Researcher: The target is a cytoplasmic protein from Salinisphaera, possibly a single domain of it: MSGHRPVRRAARRGPADIGLPTLHRLHAMTTHHREQILRSRVLGCFVCLIRFDVNAIDTWWDPDDHGIGQTATCPYCGLDTVIGDAMGVELTDDLLSALEDYLFWRIES

The starting binder is this nanobody: QVQLQQSGGGLVQAGGSLRLSCAASGRTPKILITGWFRQAPGKEREFVGGIITYRDRTTYADSVRGRFTISRDDAKATVYLQMNSLKPEDTAVYYCATTRSGRGLDLPGSYSIWGQGTQVTVSS

Computed backbone of the complex, before any changes:
Amino acid sequence: MSGHRPVRRAARRGPADIGLPTLHRLHAMTTHHREQILRSRVLGCFVCLIRFDVNAIDTWWDPDDHGIGQTATCPYCGLDTVIGDAMGVELTDDLLSALEDYLFWRIES
Amino acid sequence: QVQLQQSGGGLVQAGGSLRLSCAASGRTPKILITGWFRQAPGKEREFVGGIITYRDRTTYADSVRGRFTISRDDAKATVYLQMNSLKPEDTAVYYCATTRSGRGLDLPGSYSIWGQGTQVTVSS
Repeated sequence: MSGHRPVRRAARRGPADIGLPTLHRLHAMTTHHREQILRSRVLGCFVCLIRFDVNAIDTWWDPDDHGIGQTATCPYCGLDTVIGDAMGVELTDDLLSALEDYLFWRIES
Repeated sequence: QVQLQQSGGGLVQAGGSLRLSCAASGRTPKILITGWFRQAPGKEREFVGGIITYRDRTTYADSVRGRFTISRDDAKATVYLQMNSLKPEDTAVYYCATTRSGRGLDLPGSYSIWGQGTQVTVSS
């Protein structure tokens, strides 16, 4: 069955566990990253906290000069919060959770 | 095409409460993020708070944290802003809006569909 039940895990540590510079870089790279997404073996959404492969991507935003979408969107929630391991990280549950926390810490600071 | 209909504003004394509603109607793509903004006369529109629909994850501006709460009723396609402990500085026109971008929840420019606005006036 497809679908990820929404959950916010208690006691997750903030961005410091994964390194704030890495989280900042990954967040900045979640746009116009088609090349990295297509090269990735594992993809993940840091809002849904799930992993999938490139075959699951069906919608791309931000077309280039040739009309080719450059930003992947999550096939489950539809948001532009997809990263891939070709962006220089291992896509663990801890990484995805830390990046979600970073998203909200950035807004709240 | 989706439309956002707001309701619930009005005049209230300081310390009081109001609940604003933001109801989606029309042919709706999945609404993923709802943001609340406010604009006082002569000021720029400012972020109040937002909700990511998938997990009902909420966030708030520092000025309202602890006093305002965002909730959702999926069956009614409605998002609520519960405003408690209201202060005269909360006086503004309040807007709800939707976006698909998780990268700029606090940025008005990231939002494509806006409600019509609801006046909230808090008297001392």

How does it sit, numbering each chain sequentially?

Modeller: The structures and binding effects are model predictions, so experiments could disagree. CDR2 lies against target F104, with binder R55 and R57 forming salt bridges to target E100. CDR3 reaches from target H27 and D80 to I107 on the helix carrying F104.

Researcher: The first round is binder R57→H + S101→A. R57 pairs with target E100 and rests on F104, while S101 hydrogen-bonds to target D80.

Modeller: It ranks far worse than the start, which remains the baseline. No reliable pose emerges. Losing polar partners is a plausible cause, but the substitutions cannot be judged separately.

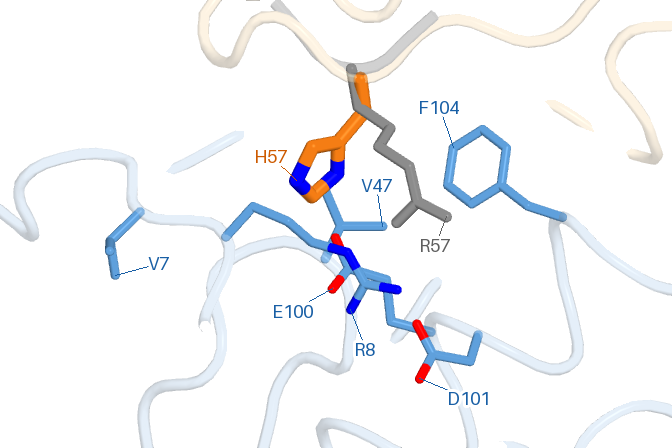
R57→H overlaid on the earlier pose near target E100 and F104, with the old side chain gray, the new orange and target residues blue. Dashes in these pictures mark polar contacts in a single prediction; the description keeps to bonds found in a majority of the models.

Researcher: What about G102→A? The glycine's backbone hydrogen-bonds to target D80.

Modeller: That ranks better and becomes the baseline. The bond persists, although binder R55 loses its bond to target V47. Alanine may help by restricting the loop's flexibility.

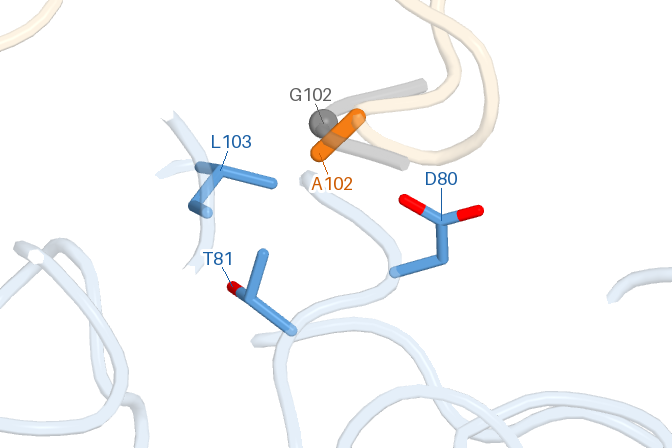
G102→A beside target D80, T81 and L103.

Researcher: And Y54→V + S112→G? Y54 touches target V47, C48 and C77, while S112 has no consistent partner.

Modeller: The calculation favors the pair, and both carry forward. V54 keeps those contacts, G112 makes none, and binder R55 regains its bond to the target V47 backbone. Compact valine may fit this patch better, though either substitution could be responsible.

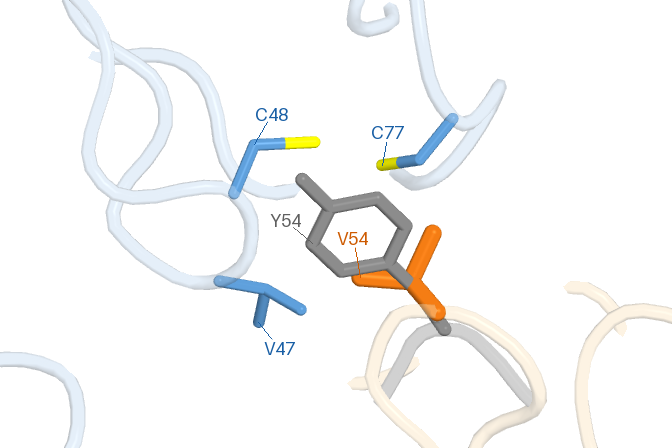
Y54→V beside target V47, C48 and C77.

Researcher: Next is R55→Y + T59→N. R55 bonds to target V47 and E100 and touches L49; T59 meets target F104 and hydrogen-bonds to E108.

Modeller: This ranks far lower. Y55 lies against target V47 and C48, and N59 against F104, I107 and E108. The salt bridge and hydrogen bonds disappear, and packing probably cannot replace them.

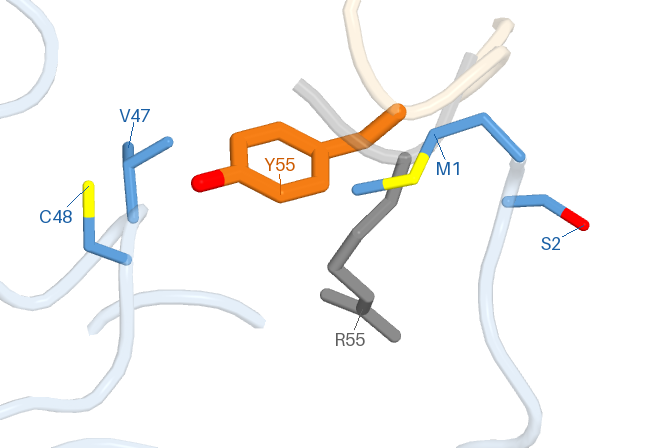
R55→Y near target V47 and C48, with the old binder overlaid on the new pose.

Researcher: How does R100→E + S101→G fare? R100 rests on target W61, and S101 bonds to target D80.

Modeller: It ranks worse. Binder E100 still meets W61, but G101 only grazes W61 and D80. The lost hydrogen bond may matter, as may added negative charge near the target's aspartate.

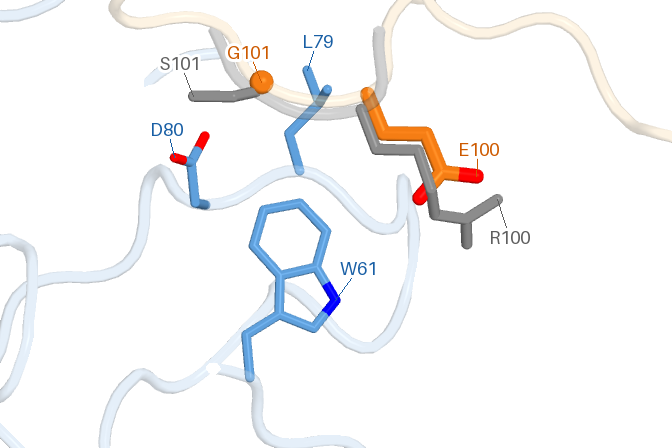
R100→E + S101→G beside target W61, L79 and D80.

Researcher: What does T53→W do, where threonine has no lasting target contact?

Modeller: The ranking is about level, so the baseline stays. Tryptophan finds no partner either, and its neighbours V54 and R55 lose some packing at little apparent cost.

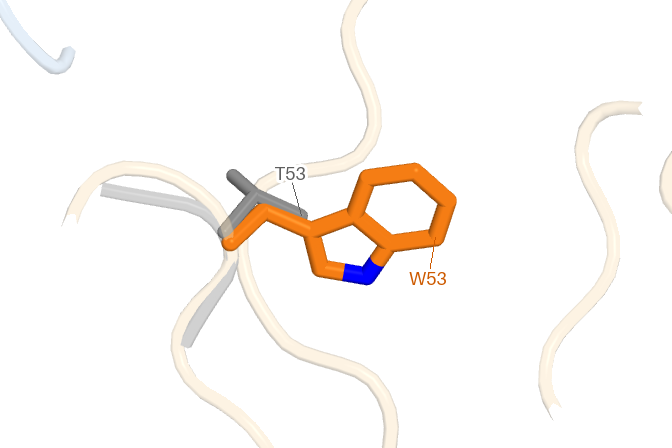
T53→W, with no target residue close enough to draw.

Researcher: Consider I52→Y + A102→H. I52 touches target F104, and A102 has the backbone bond to target D80.

Modeller: The calculation strongly disfavors it. Yet Y52 adds target V47, L79 and L103, while H102 bonds to target H27 and D80 and touches F46, T81 and L103. Binder R103 loses its bond to target T30, and binder F47 leaves target I107, so the bulk may displace useful interactions.

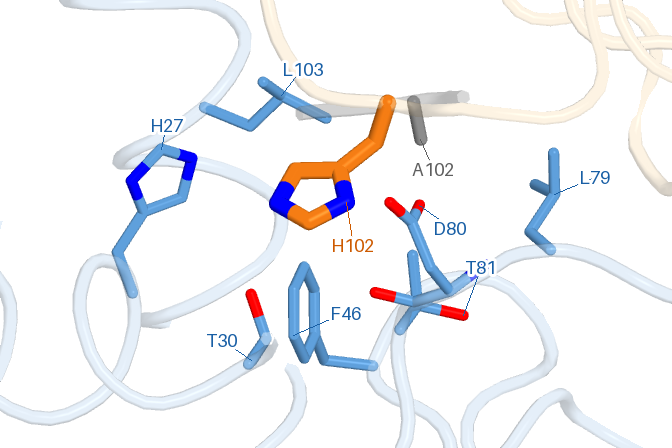
A102→H among target H27, F46, D80, T81 and L103.

Researcher: And P29→D in CDR1? The proline makes no regular contact with the target.

Modeller: It ranks about the same and is not kept. Aspartate also goes unpartnered, probably because this position lies outside the interface.

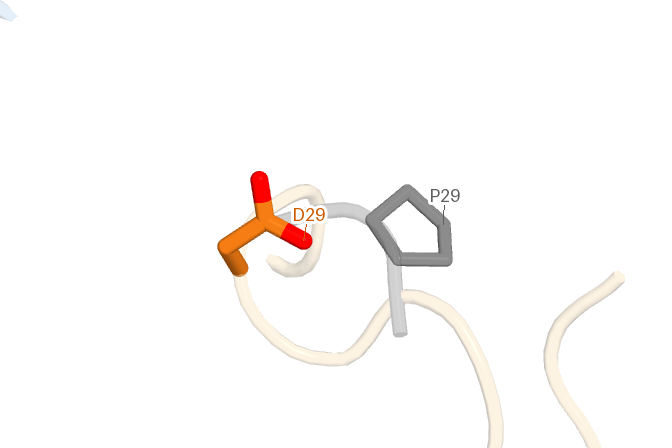
P29→D with the old binder overlaid on the new pose and no target residue nearby.

Researcher: What happens with L105→Q + D106→E? Both original residues lean on target I107.

Modeller: The design ranks lower. Neither replacement holds a contact, the pose shifts, and binder L32 leaves target G78 and L79. Polar glutamine may suit this hydrophobic surface poorly, though its effect is not isolated.

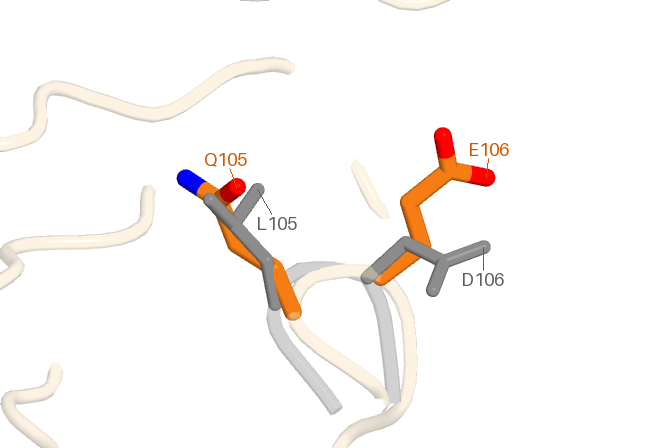
L105→Q + D106→E with the old binder overlaid on the new pose and no target residue nearby.

Researcher: Take R57→F alone, replacing the arginine that meets target E100 and F104.

Modeller: That ranks far worse. Phenylalanine touches both but cannot form the salt bridge, which suggests that the positive charge matters.

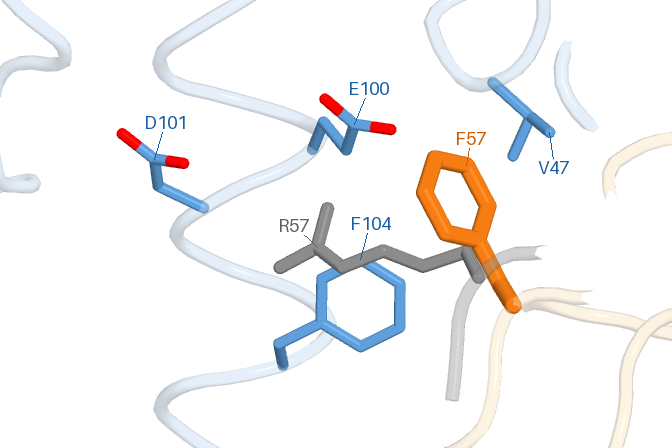
R57→F beside target E100, D101 and F104.

Researcher: What about R103→S? R103 hydrogen-bonds to target H27 and T30, touches T31 and D80, and bonds through its own backbone to target R106.

Modeller: It is disfavored. Serine merely brushes target D80, L103 and R106, and is probably too short to span the arginine's network.

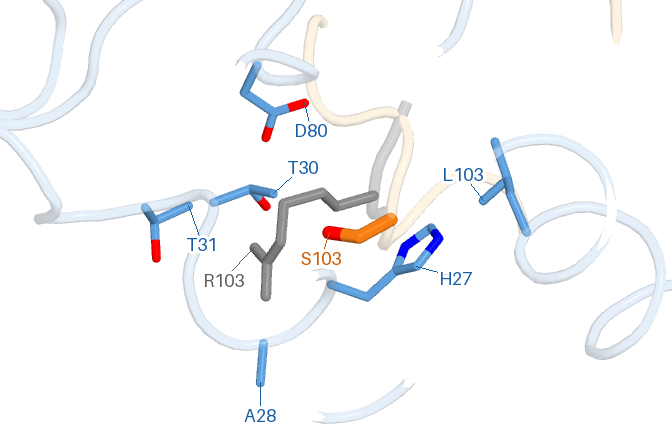
R103→S near target H27, T30, T31 and D80.

Researcher: And R103→A, starting from those same contacts?

Modeller: It also ranks below the baseline. Alanine has only glancing contact with target H27, T30, D80 and L103, again suggesting a need for reach and hydrogen-bond donors.

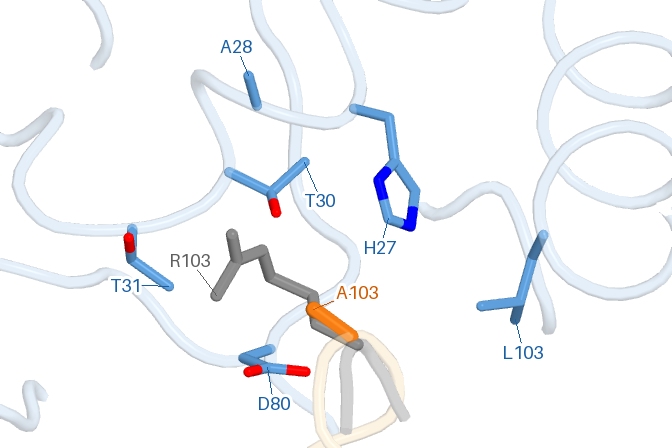
R103→A near target H27, T30, T31 and D80.

Researcher: How about I31→M? The isoleucine has no stable target partner.

Modeller: It ranks higher and becomes the baseline. Methionine has no partner either, so direct contacts do not explain the result. Elsewhere, binder A102 and L105 gain packing on target L103, and L105 on F104, while some packing on target E108 and D80 goes. The benefit may be indirect.

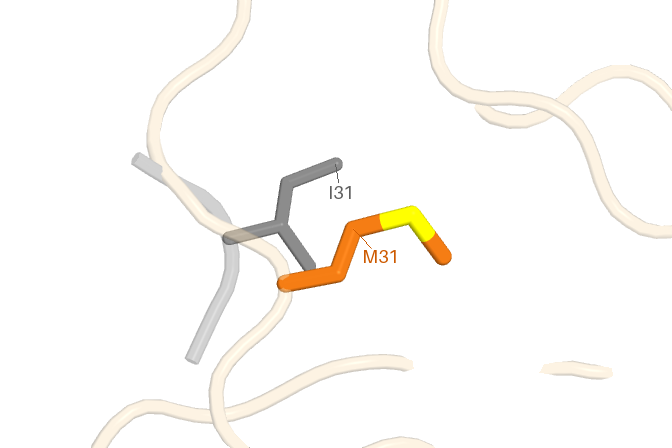
I31→M, with no target residue close enough to draw.

Researcher: Next comes L32→T + R57→Y. L32 touches target L79, and R57 now pairs with target E100 and D101 while resting on F104.

Modeller: This ranks far lower. T32 keeps L79, and Y57 touches E100 and F104, but the salt bridges vanish and the pose shifts. Given the phenylalanine result, losing arginine is the likelier cause.

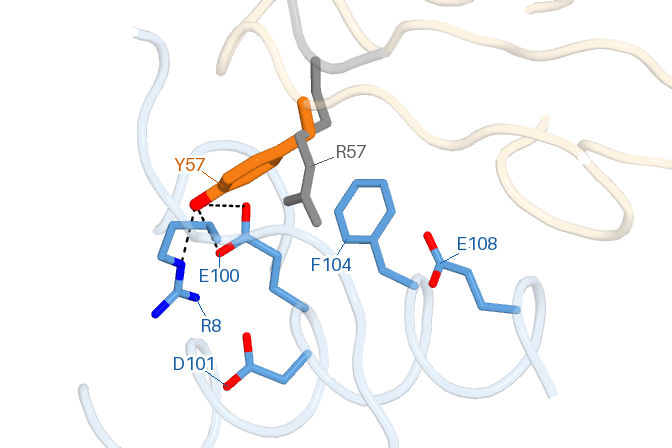
R57→Y near target E100, D101 and F104.

Researcher: What of L105→M, with leucine currently against target L103 and F104?

Modeller: The calculation disfavors it. Methionine meets target F104 and I107, leaving L103, and binder R57 loses its bridge to target D101. Leucine's branched shape may fit better.

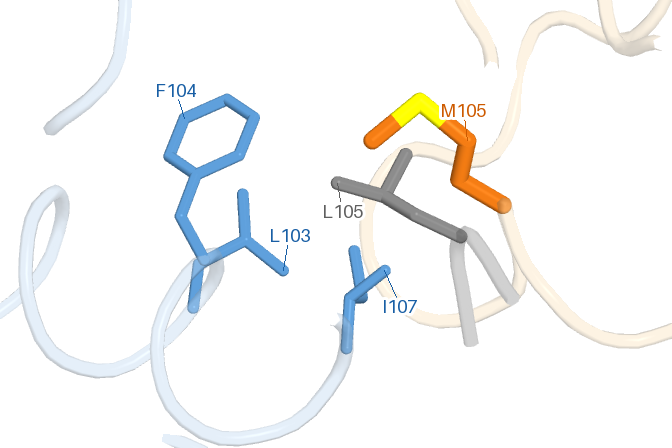
L105→M beside target L103, F104 and I107.

Researcher: And T59→V? Threonine touches target F104 and hydrogen-bonds to E108.

Modeller: It ranks worse. Valine contacts target F104, I107 and E108 but has no hydroxyl for that bond. Their similar sizes point to the hydroxyl, although binder R57 also loses target D101.

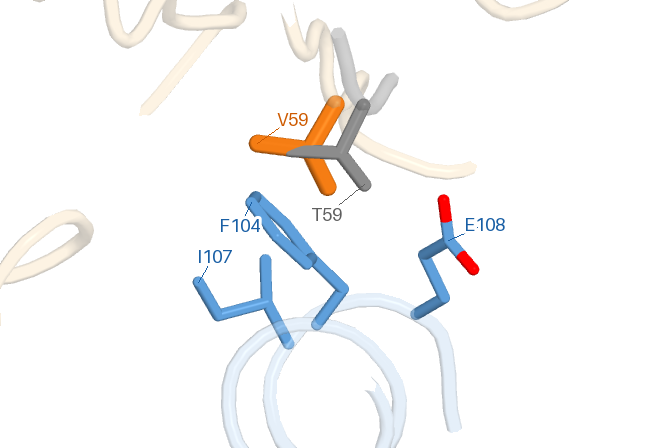
T59→V beside target F104, I107 and E108.

Researcher: How does G109→E compare, at a position with no persistent target contact?

Modeller: The ranking is essentially unchanged, and the baseline stands. Glutamate engages nothing on the target, which probably explains why it is tolerated.

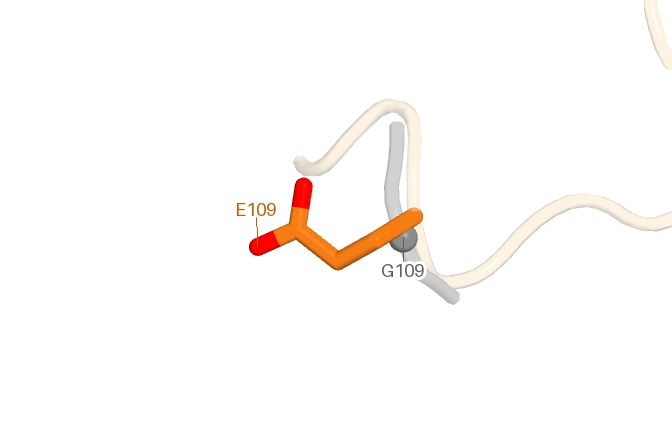
G109→E, with no target residue close enough to draw.

Researcher: What does R57→F do on this baseline, where arginine meets target E100, D101 and F104?

Modeller: Again it ranks far worse. Only the F104 contact survives, reinforcing the inference that this acidic patch needs a positive partner.

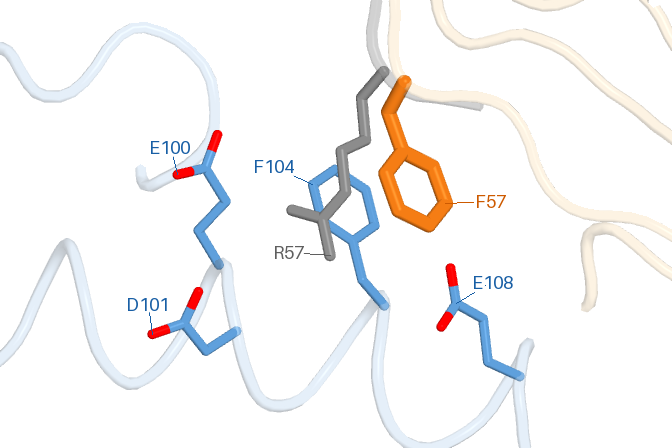
R57→F near target E100, D101, F104 and E108.

Researcher: And A102→F? Alanine touches target L103 and holds the backbone bond to D80.

Modeller: It ranks lower. Phenylalanine keeps both and adds target H27, F46 and T81, while binder L105 loses target L103. As with histidine here, a ring may crowd the site despite touching more of it.

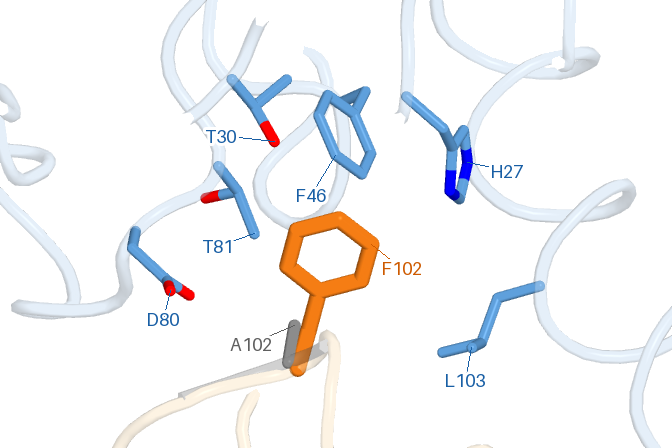
A102→F among target H27, F46, D80, T81 and L103.

Researcher: Which design is best overall?

Modeller: The one carrying I31→M + Y54→V + G102→A + S112→G. It ranks far better than the start and has a confidently predicted interface: QVQLQQSGGGLVQAGGSLRLSCAASGRTPKMLITGWFRQAPGKEREFVGGIITVRDRTTYADSVRGRFTISRDDAKATVYLQMNSLKPEDTAVYYCATTRSARGLDLPGSYGIWGQGTQVTVSS

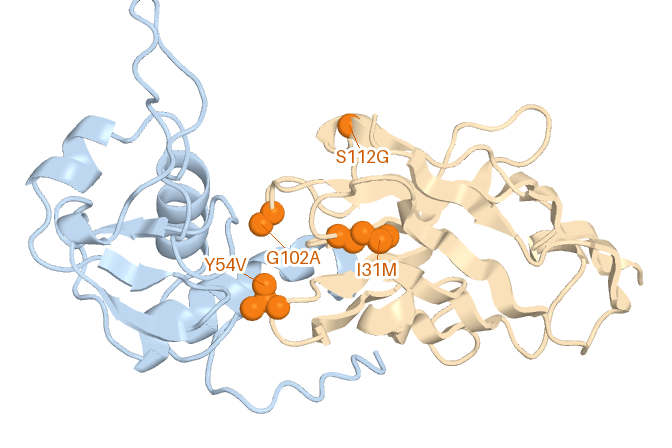
The final complex, with the target pale blue, the binder pale orange and side chains that differ from the start as orange spheres.

Researcher: What does this target want from a binder?

Modeller: The predictions most clearly favor arginine at binder position 57, facing target E100 and D101. Along that helix they favor threonine's hydroxyl at 59 for target E108, and leucine at 105 for target L103 and F104. They also prefer small alanine at 102 beside target D80, and long arginine at 103 reaching target H27 and T30. Methionine at 31 is favored without a direct contact. Support for binder I52, V54, R55, R100, S101 and D106 is less certain, since they change only in pairs.

The predictions argue against aromatic rings at 57 or 102, short side chains at 103, and trading salt bridges or hydrogen bonds for extra packing.